User: The target is a mycothiol-dependent maleylpyruvate isomerase metal-binding domain-containing protein from Actinoplanes: MLREIDEATARLFDSLERLTDEDMRQPTLLPGWTRGHLITHLARGCGALTNLIHGLPPYVSQEVRNADIEAGAGRGAAELLADLTAANAVLRDAMAAAFDEESAGRWTAGDAFTADQAPVRRLSEVELHHVDLAVGYTANGWPAYYAGLELFEPLATWRQERLVGGGSAG

The starting binder is a nanobody: QVQLQESGGGLVQAGGSLRLSCAASGSISSFDVLGWYRQAPGKQRELVAVIIAGFINYADSVKGRFTISRDNAKNTVYLQMDSLRPEDTAVYYCNADHWSYPGSEYWGQGTQVTVSS

Structure prediction before any mutation:
């Protein structure tokens, strides 16, 4: 699990380091979000999962989360990448302290999100949103490990939607 | 698309209790955020109670008096309101969201709660 997250993150950064400031202003596959929004979301998501691992609420509030994403979205490529790099390093350390390769692949069914779900959630966030960035990475590029990974909802549905070319209609 | 419908509002005397229900047309187990908001006349909509990734938070004004809960099998979110006060008078709205998707919020139409002195 943790090696797969590292490899997925490296592929994401390979795509992102080629983007200019203007590229960061361009739309993603997510309505109303630019690449700046989505990269900021991925960075704030690191902090949220780090909090969850430490037994803390992932966010103060939905309103604060949304405001943080909007405030960060207009930054240039260098600032966006520095933020995501730093945030990812903090989450990676938290996951390494809490899990080993075996335990990182195990999660408890139940409440929507528990600390033991954080590694599977992170891998899914990276792979799903790498597709959403619209930078030439598609579901066909997913490793067999992620494509075949057992997922809890809503991650299983979101993965399936990207496989069938937008078959997300309920 | 999920539709949310609130029920259980009404007129109640101060010190009384009400239980609000929010029925979803689909599964609620997949939402990262389930919450209750309220809007009094001439005021902005404010958070009352929220479940974020299994963590519960309350507005200070209702803490100890209100309880949010969920029943995934019934696709329903509840707000138990005890020790009601006239300042709790508002339209109460149910909210559901995903933190991986922008603009993925769902809102109910609201239910009126009126607390008389």

Where does it sit?

Reply: On several helices and neighboring loops. Numbering each chain sequentially, CDR1 lies near target R121 and P154, CDR2 against target P58 and F113, and CDR3 among target R65, E125, W158 and R162. All structures and binding effects here are computed, with no binder made or tested.

User: What do F55→V and S100→Y do? Binder F55 rests on the target's G55–P58 loop, while S100 hydrogen-bonds to target E125 and H129 and touches W158.

Reply: This variant is predicted to bind much worse, with no reliable pose. Valine may cover too little of the loop, or tyrosine may crowd a polar pocket.

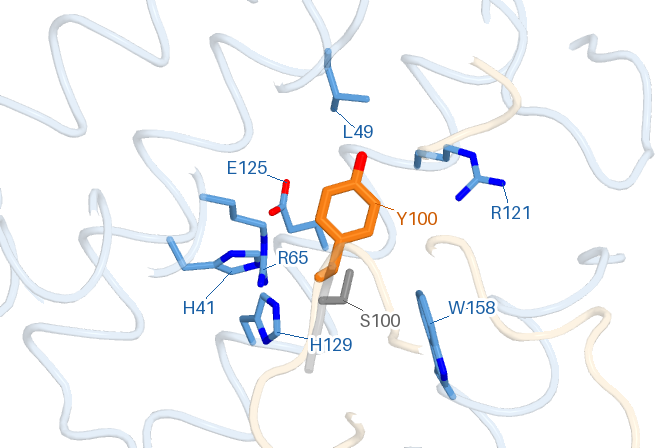
S100→Y near target E125, H129 and W158, with the old side chain gray, the new orange and the target blue. These views use one predicted model apiece and draw its polar contacts as dashes; the text goes by what most predictions agree on, which may be fewer bonds.

User: And G54→P with Y101→R? Binder G54 has no steady contact; Y101 touches target L30, W158 and R162, hydrogen-bonding to the last.

Reply: The pair is predicted to bind better and becomes the working design. The pose shifts: P54 meets target Q117 and F152, while R101 keeps L30 and hydrogen-bonds to the backbone of A169 and G170. Proline may stiffen CDR2 while adding surface, though either change could be responsible.

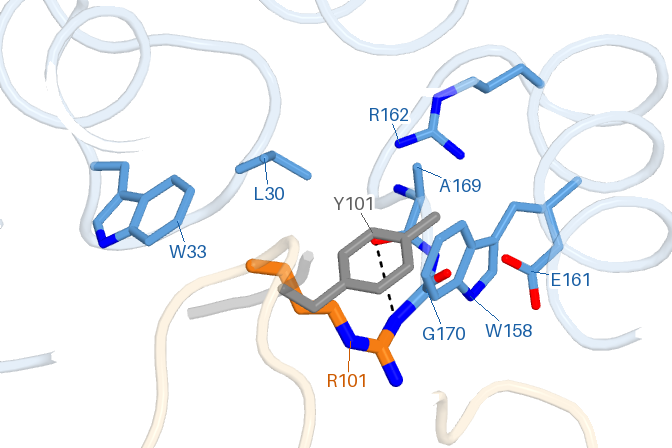
Y101→R beside target L30, A169 and G170.

User: What about V50→A and S100→D? Binder V50 touches target W107, and S100 now hydrogen-bonds to R121 as well as E125 and H129.

Reply: Predicted binding is tighter, so both carry forward. A50 still touches target W107. D100 stays against W158 and forms a salt bridge with R162, which plausibly outweighs the lost hydrogen bonds and the like charge of nearby E161.

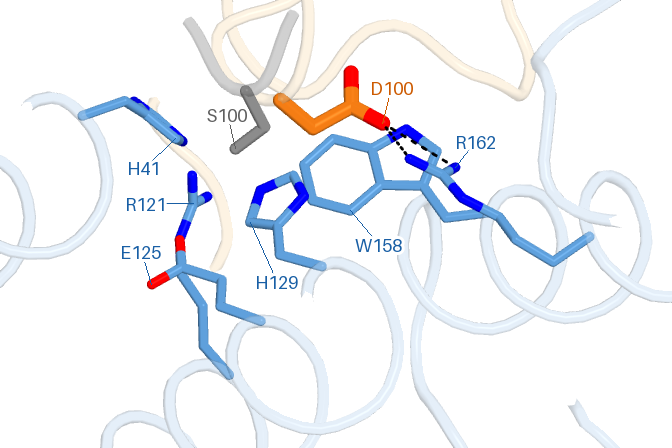
S100→D with target W158 and R162.

User: In CDR1, what of S29→N, S30→N and D32→G? The serines hydrogen-bond to target T157 and W158 respectively; D32 lies against P154 and W158 and forms a salt bridge with R121.

Reply: Together they are predicted to bind better, and the working design takes all three. N29 touches target E153, and N30 keeps the backbone bond to W158 while adding a hydrogen bond to E161. Binder G32 gives up the salt bridge, but CDR2 gains contacts with target L52, F113 and A118, perhaps because it has room to settle.

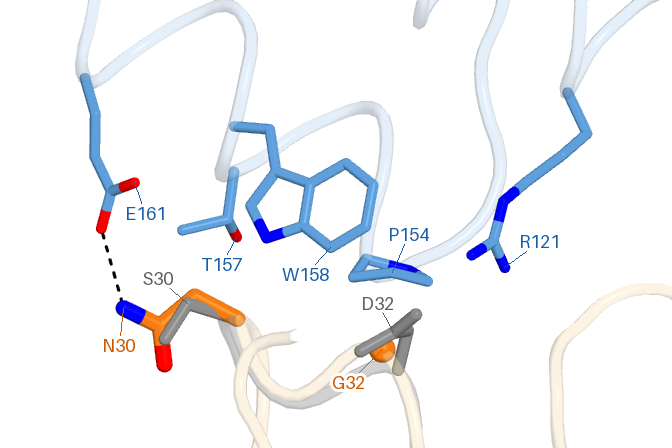
S30→N and D32→G near target R121, W158 and E161.

User: How about I52→Q and A53→V? Binder I52 lies on target L52 and P58; A53 touches F113 and F152, with a backbone hydrogen bond to R121.

Reply: That variant is predicted to bind more weakly and is dropped. Q52 touches target R121 instead, and V53 keeps only the backbone bond. Both give up nonpolar contacts, suggesting that glutamine is too polar or valine too bulky here.

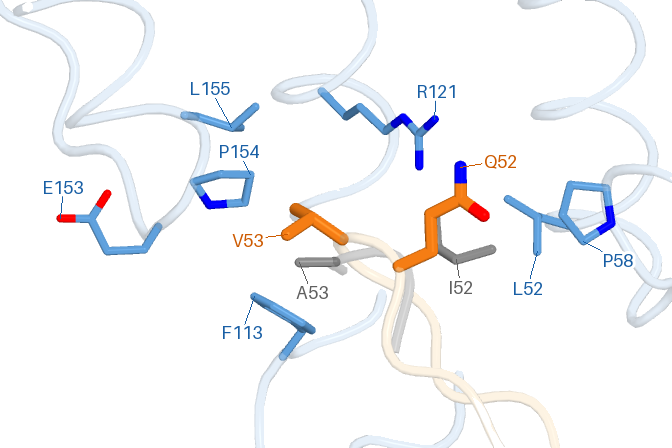
I52→Q and A53→V among target L52, P58, F113 and R121.

User: Suppose G32→D and P54→G? Binder G32 only grazes the target, while P54 sits among its F113, Q117, A118, R121 and F152.

Reply: The prediction is much weaker binding. D32 regains the salt bridge to target R121, but G54 merely brushes A112, the pose moves, and binder N30 loses its hydrogen bonds. The bridge apparently cannot replace proline's packing.

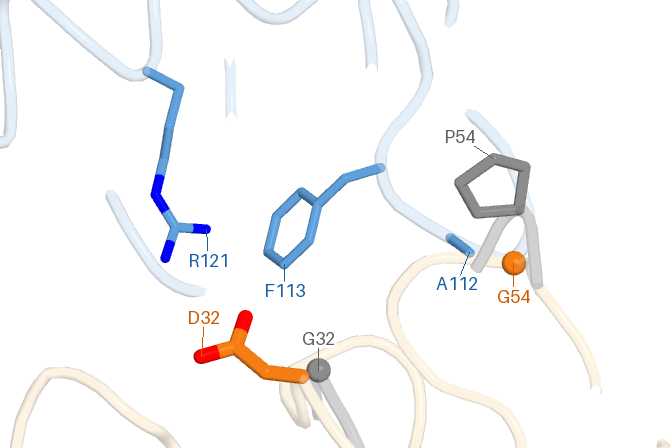
P54→G and G32→D overlaid near target A112, F113 and R121.

User: And Y58→L with D100→E? Binder Y58 makes no lasting contact; D100 touches target W158 and pairs with R162.

Reply: Binding is predicted to stay about the same, so neither is kept. L58 also stays clear of the target. E100 preserves the salt bridge and reaches target H129, so either acid seems to fit.

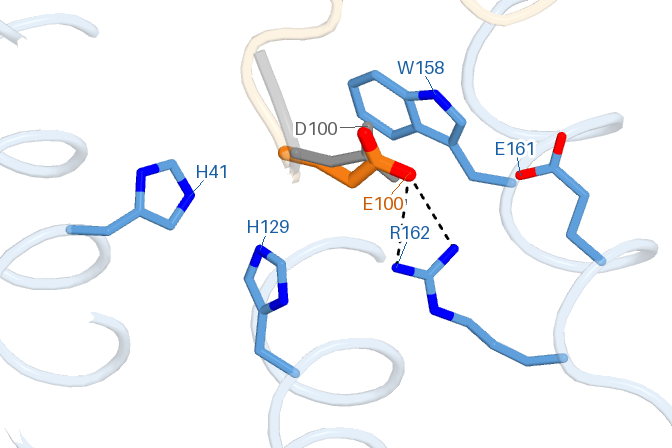
D100→E with target H129, W158 and R162.

User: What if D100→E comes with R101→Y? In the working design, D100 pairs with target R162 and R101 with target E161.

Reply: This combination is predicted to bind far worse. Both salt bridges vanish: Y101 touches target L30, and E100 hydrogen-bonds to H41 but lies near the negative E125. Since glutamate was tolerated before, losing arginine is the likelier cause.

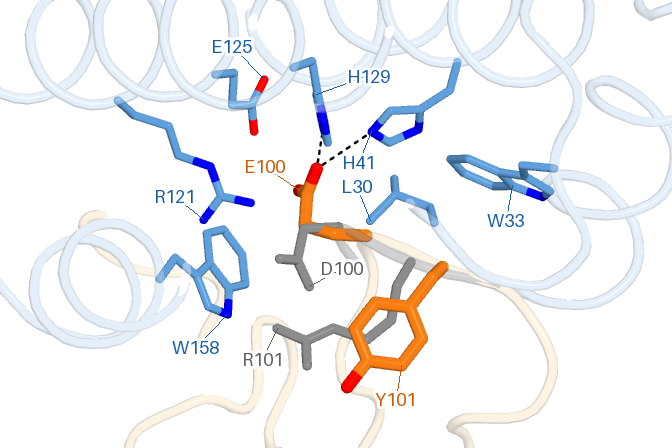
D100→E and R101→Y near target L30, H41 and E125.

User: What about Y58→L with D97→Y? Binder Y58 is off the interface, and D97 touches target Q62.

Reply: Predicted binding hardly moves, and the working design stands. Y97 adds hydrogen bonds to target R65 and N66, but binder W99 loses its packing against H41 and R65, possibly cancelling the gain.

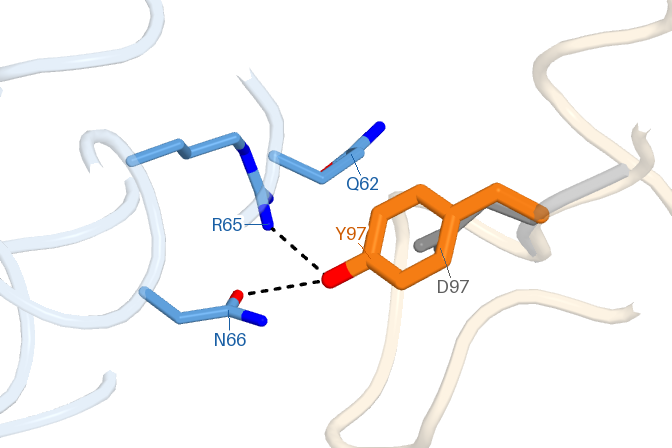
D97→Y with target Q62, R65 and N66.

User: And N57→Y with E105→D? Binder N57 skims target L52 and the G55–P58 loop; E105 touches Q62.

Reply: They are predicted to bind about equally well and are not adopted. Y57 rests on target L56 and P57, D105 keeps Q62, and binder D97 gains a salt bridge to R65. These contacts do not explain why nothing improves.

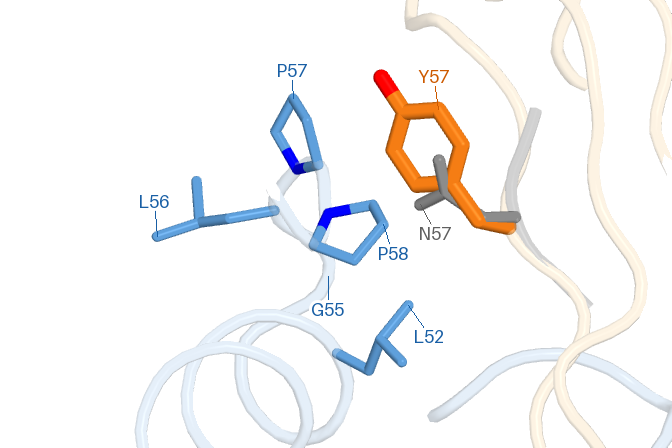
N57→Y beside target L56 and P57.

User: How do N29→Y and V33→E fare? Binder N29 touches target E153, and V33 lightly brushes Y59 and Q62.

Reply: Little changes in predicted binding, so both are left out. Y29 keeps target E153, and E33 hydrogen-bonds to Y59 and Q62. Binder W99 again loses packing on H41 and R65, which may offset those bonds.

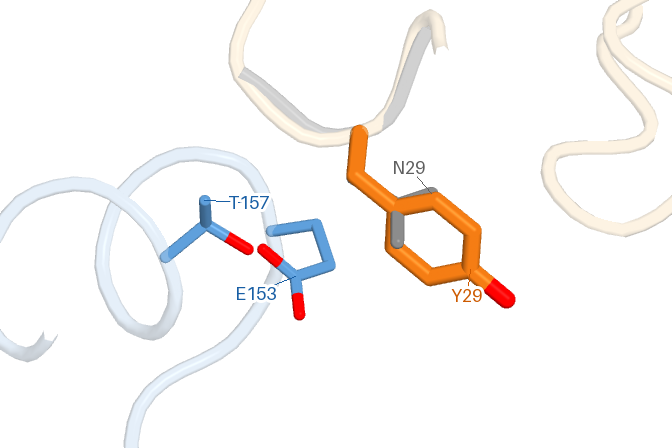
N29→Y near target E153 and T157.

User: What of F31→E and P102→N? Binder F31 just reaches target P154, and P102 lies against the target's G32 and W33.

Reply: The variant is predicted to bind far more weakly, and no dependable pose emerges. F31 may support CDR1 from within, or proline may hold CDR3 in shape; the two cannot be separated.

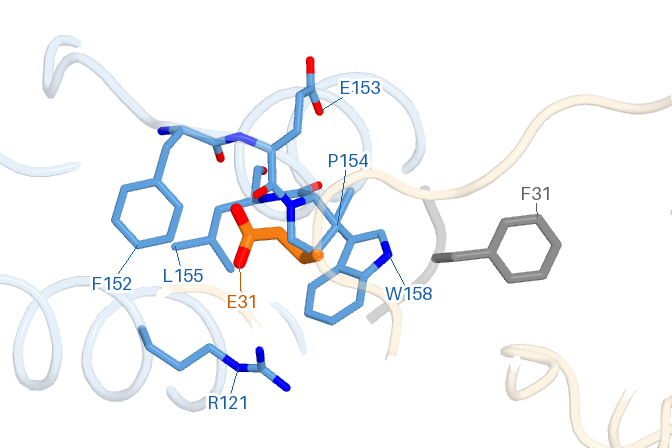
F31→E overlaid near target F152, E153 and P154.

User: And I52→F with R101→W? Binder I52 contacts target L52 and P58, while R101 has its salt bridge to E161.

Reply: Here the prediction is much worse binding. F52 meets target P58, Y59 and F113, and W101 meets L128, H129, W158 and R162. However, the bridge is gone, the pose shifts and CDR1 loses contacts, so the rings seem to displace the binder.

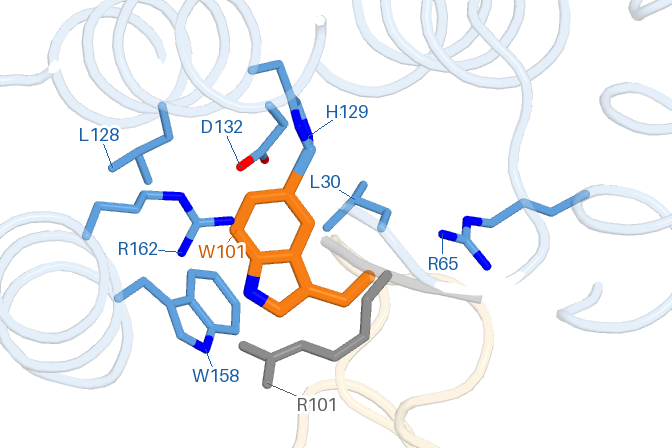
R101→W among target L128, H129, W158 and R162.

User: What about F55→Y and R101→T? Binder F55 now nestles against target L52, I53, W107 and A118, and R101 pairs with E161.

Reply: These are predicted to bind much more weakly. Y55 retains only target L52, and T101 scarcely reaches A169. A hydroxyl probably suits that nonpolar patch poorly, and threonine cannot supply the salt bridge.

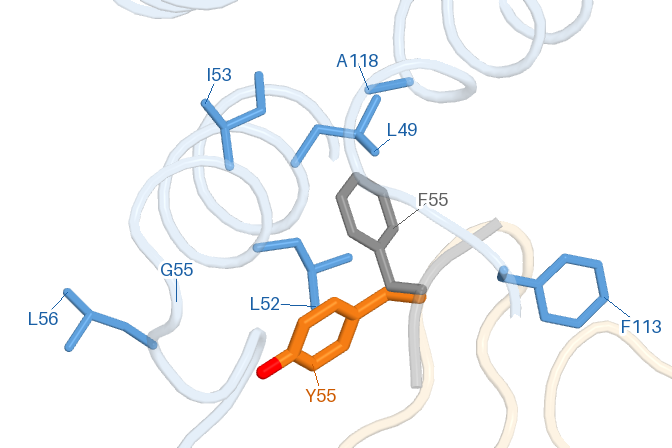
F55→Y near target L52, I53 and A118.

User: And G32→D, A53→G and P54→G together? Binder G32 makes little contact, while A53 and P54 both lie against target F113 and F152.

Reply: Predicted binding is far worse. D32 pairs with target R121 and touches F113, but both glycines lose nearly all contact and the pose shifts. CDR2 probably loses both its packing and its stiffness.

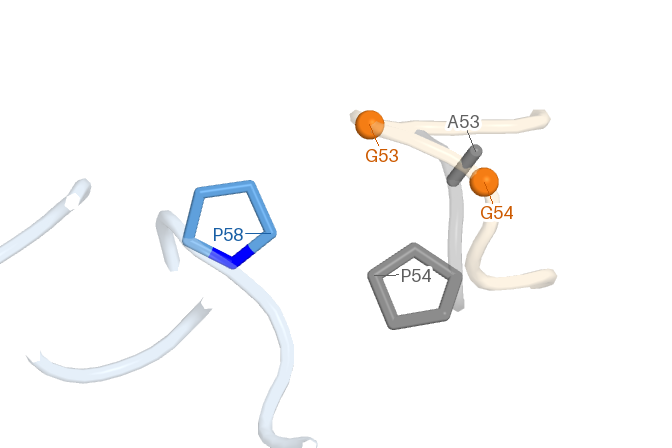
A53→G and P54→G overlaid near target P58.

User: What happens with G32→Q, P54→L and W99→E? Binder G32 grazes target R121, and P54 sits by F113 and F152. W99 touches H41, A48, Y59, R65 and W158, hydrogen-bonding to R65 and E125.

Reply: This variant is predicted to bind much worse, without a credible pose. Replacing a large ring with an acid near target E125 is a plausible cause, though the other changes may contribute.

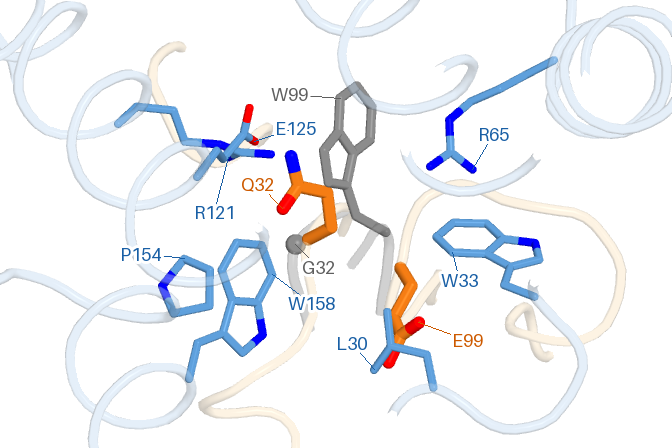
W99→E and G32→Q overlaid near target R65, R121 and E125.

User: Which design is best overall?

Reply: The working design, carrying S29→N, S30→N, D32→G, V50→A, G54→P, S100→D and Y101→R. It is predicted to bind far more tightly than the start, with a confidently modelled interface.

Its sequence is: QVQLQESGGGLVQAGGSLRLSCAASGSINNFGVLGWYRQAPGKQRELVAAIIAPFINYADSVKGRFTISRDNAKNTVYLQMDSLRPEDTAVYYCNADHWDRPGSEYWGQGTQVTVSS

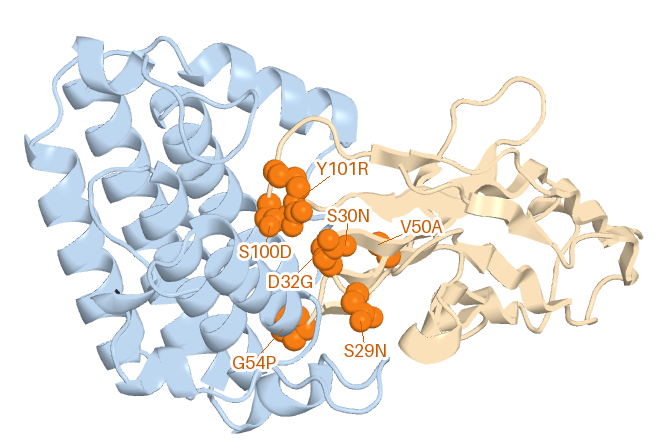
The final complex, target pale blue and binder pale orange, with changed side chains as orange spheres.

User: So what does this target want from a binder?

Reply: The predictions favor a compact, nonpolar CDR2: isoleucine at 52 and phenylalanine at 55 around target L52, with alanine at 53 and proline at 54 against F113 and F152. In CDR3 they favor tryptophan at 99, an acid at 100 for target R162, arginine at 101 for target E161, and proline at 102 by target W33. In CDR1, they favor hydrogen-bonding asparagine at 30 alongside phenylalanine at 31 and glycine at 32.

Changes came in groups, so individual roles remain inferences. Binder positions 29, 33, 57, 58, 97 and 105 look tolerant, but extra contacts there bring no predicted gain. The predictions argue against losing P54 or R101, adding polarity or bulk at 52, 53 and 55, and trading CDR2 packing for a salt bridge to target R121.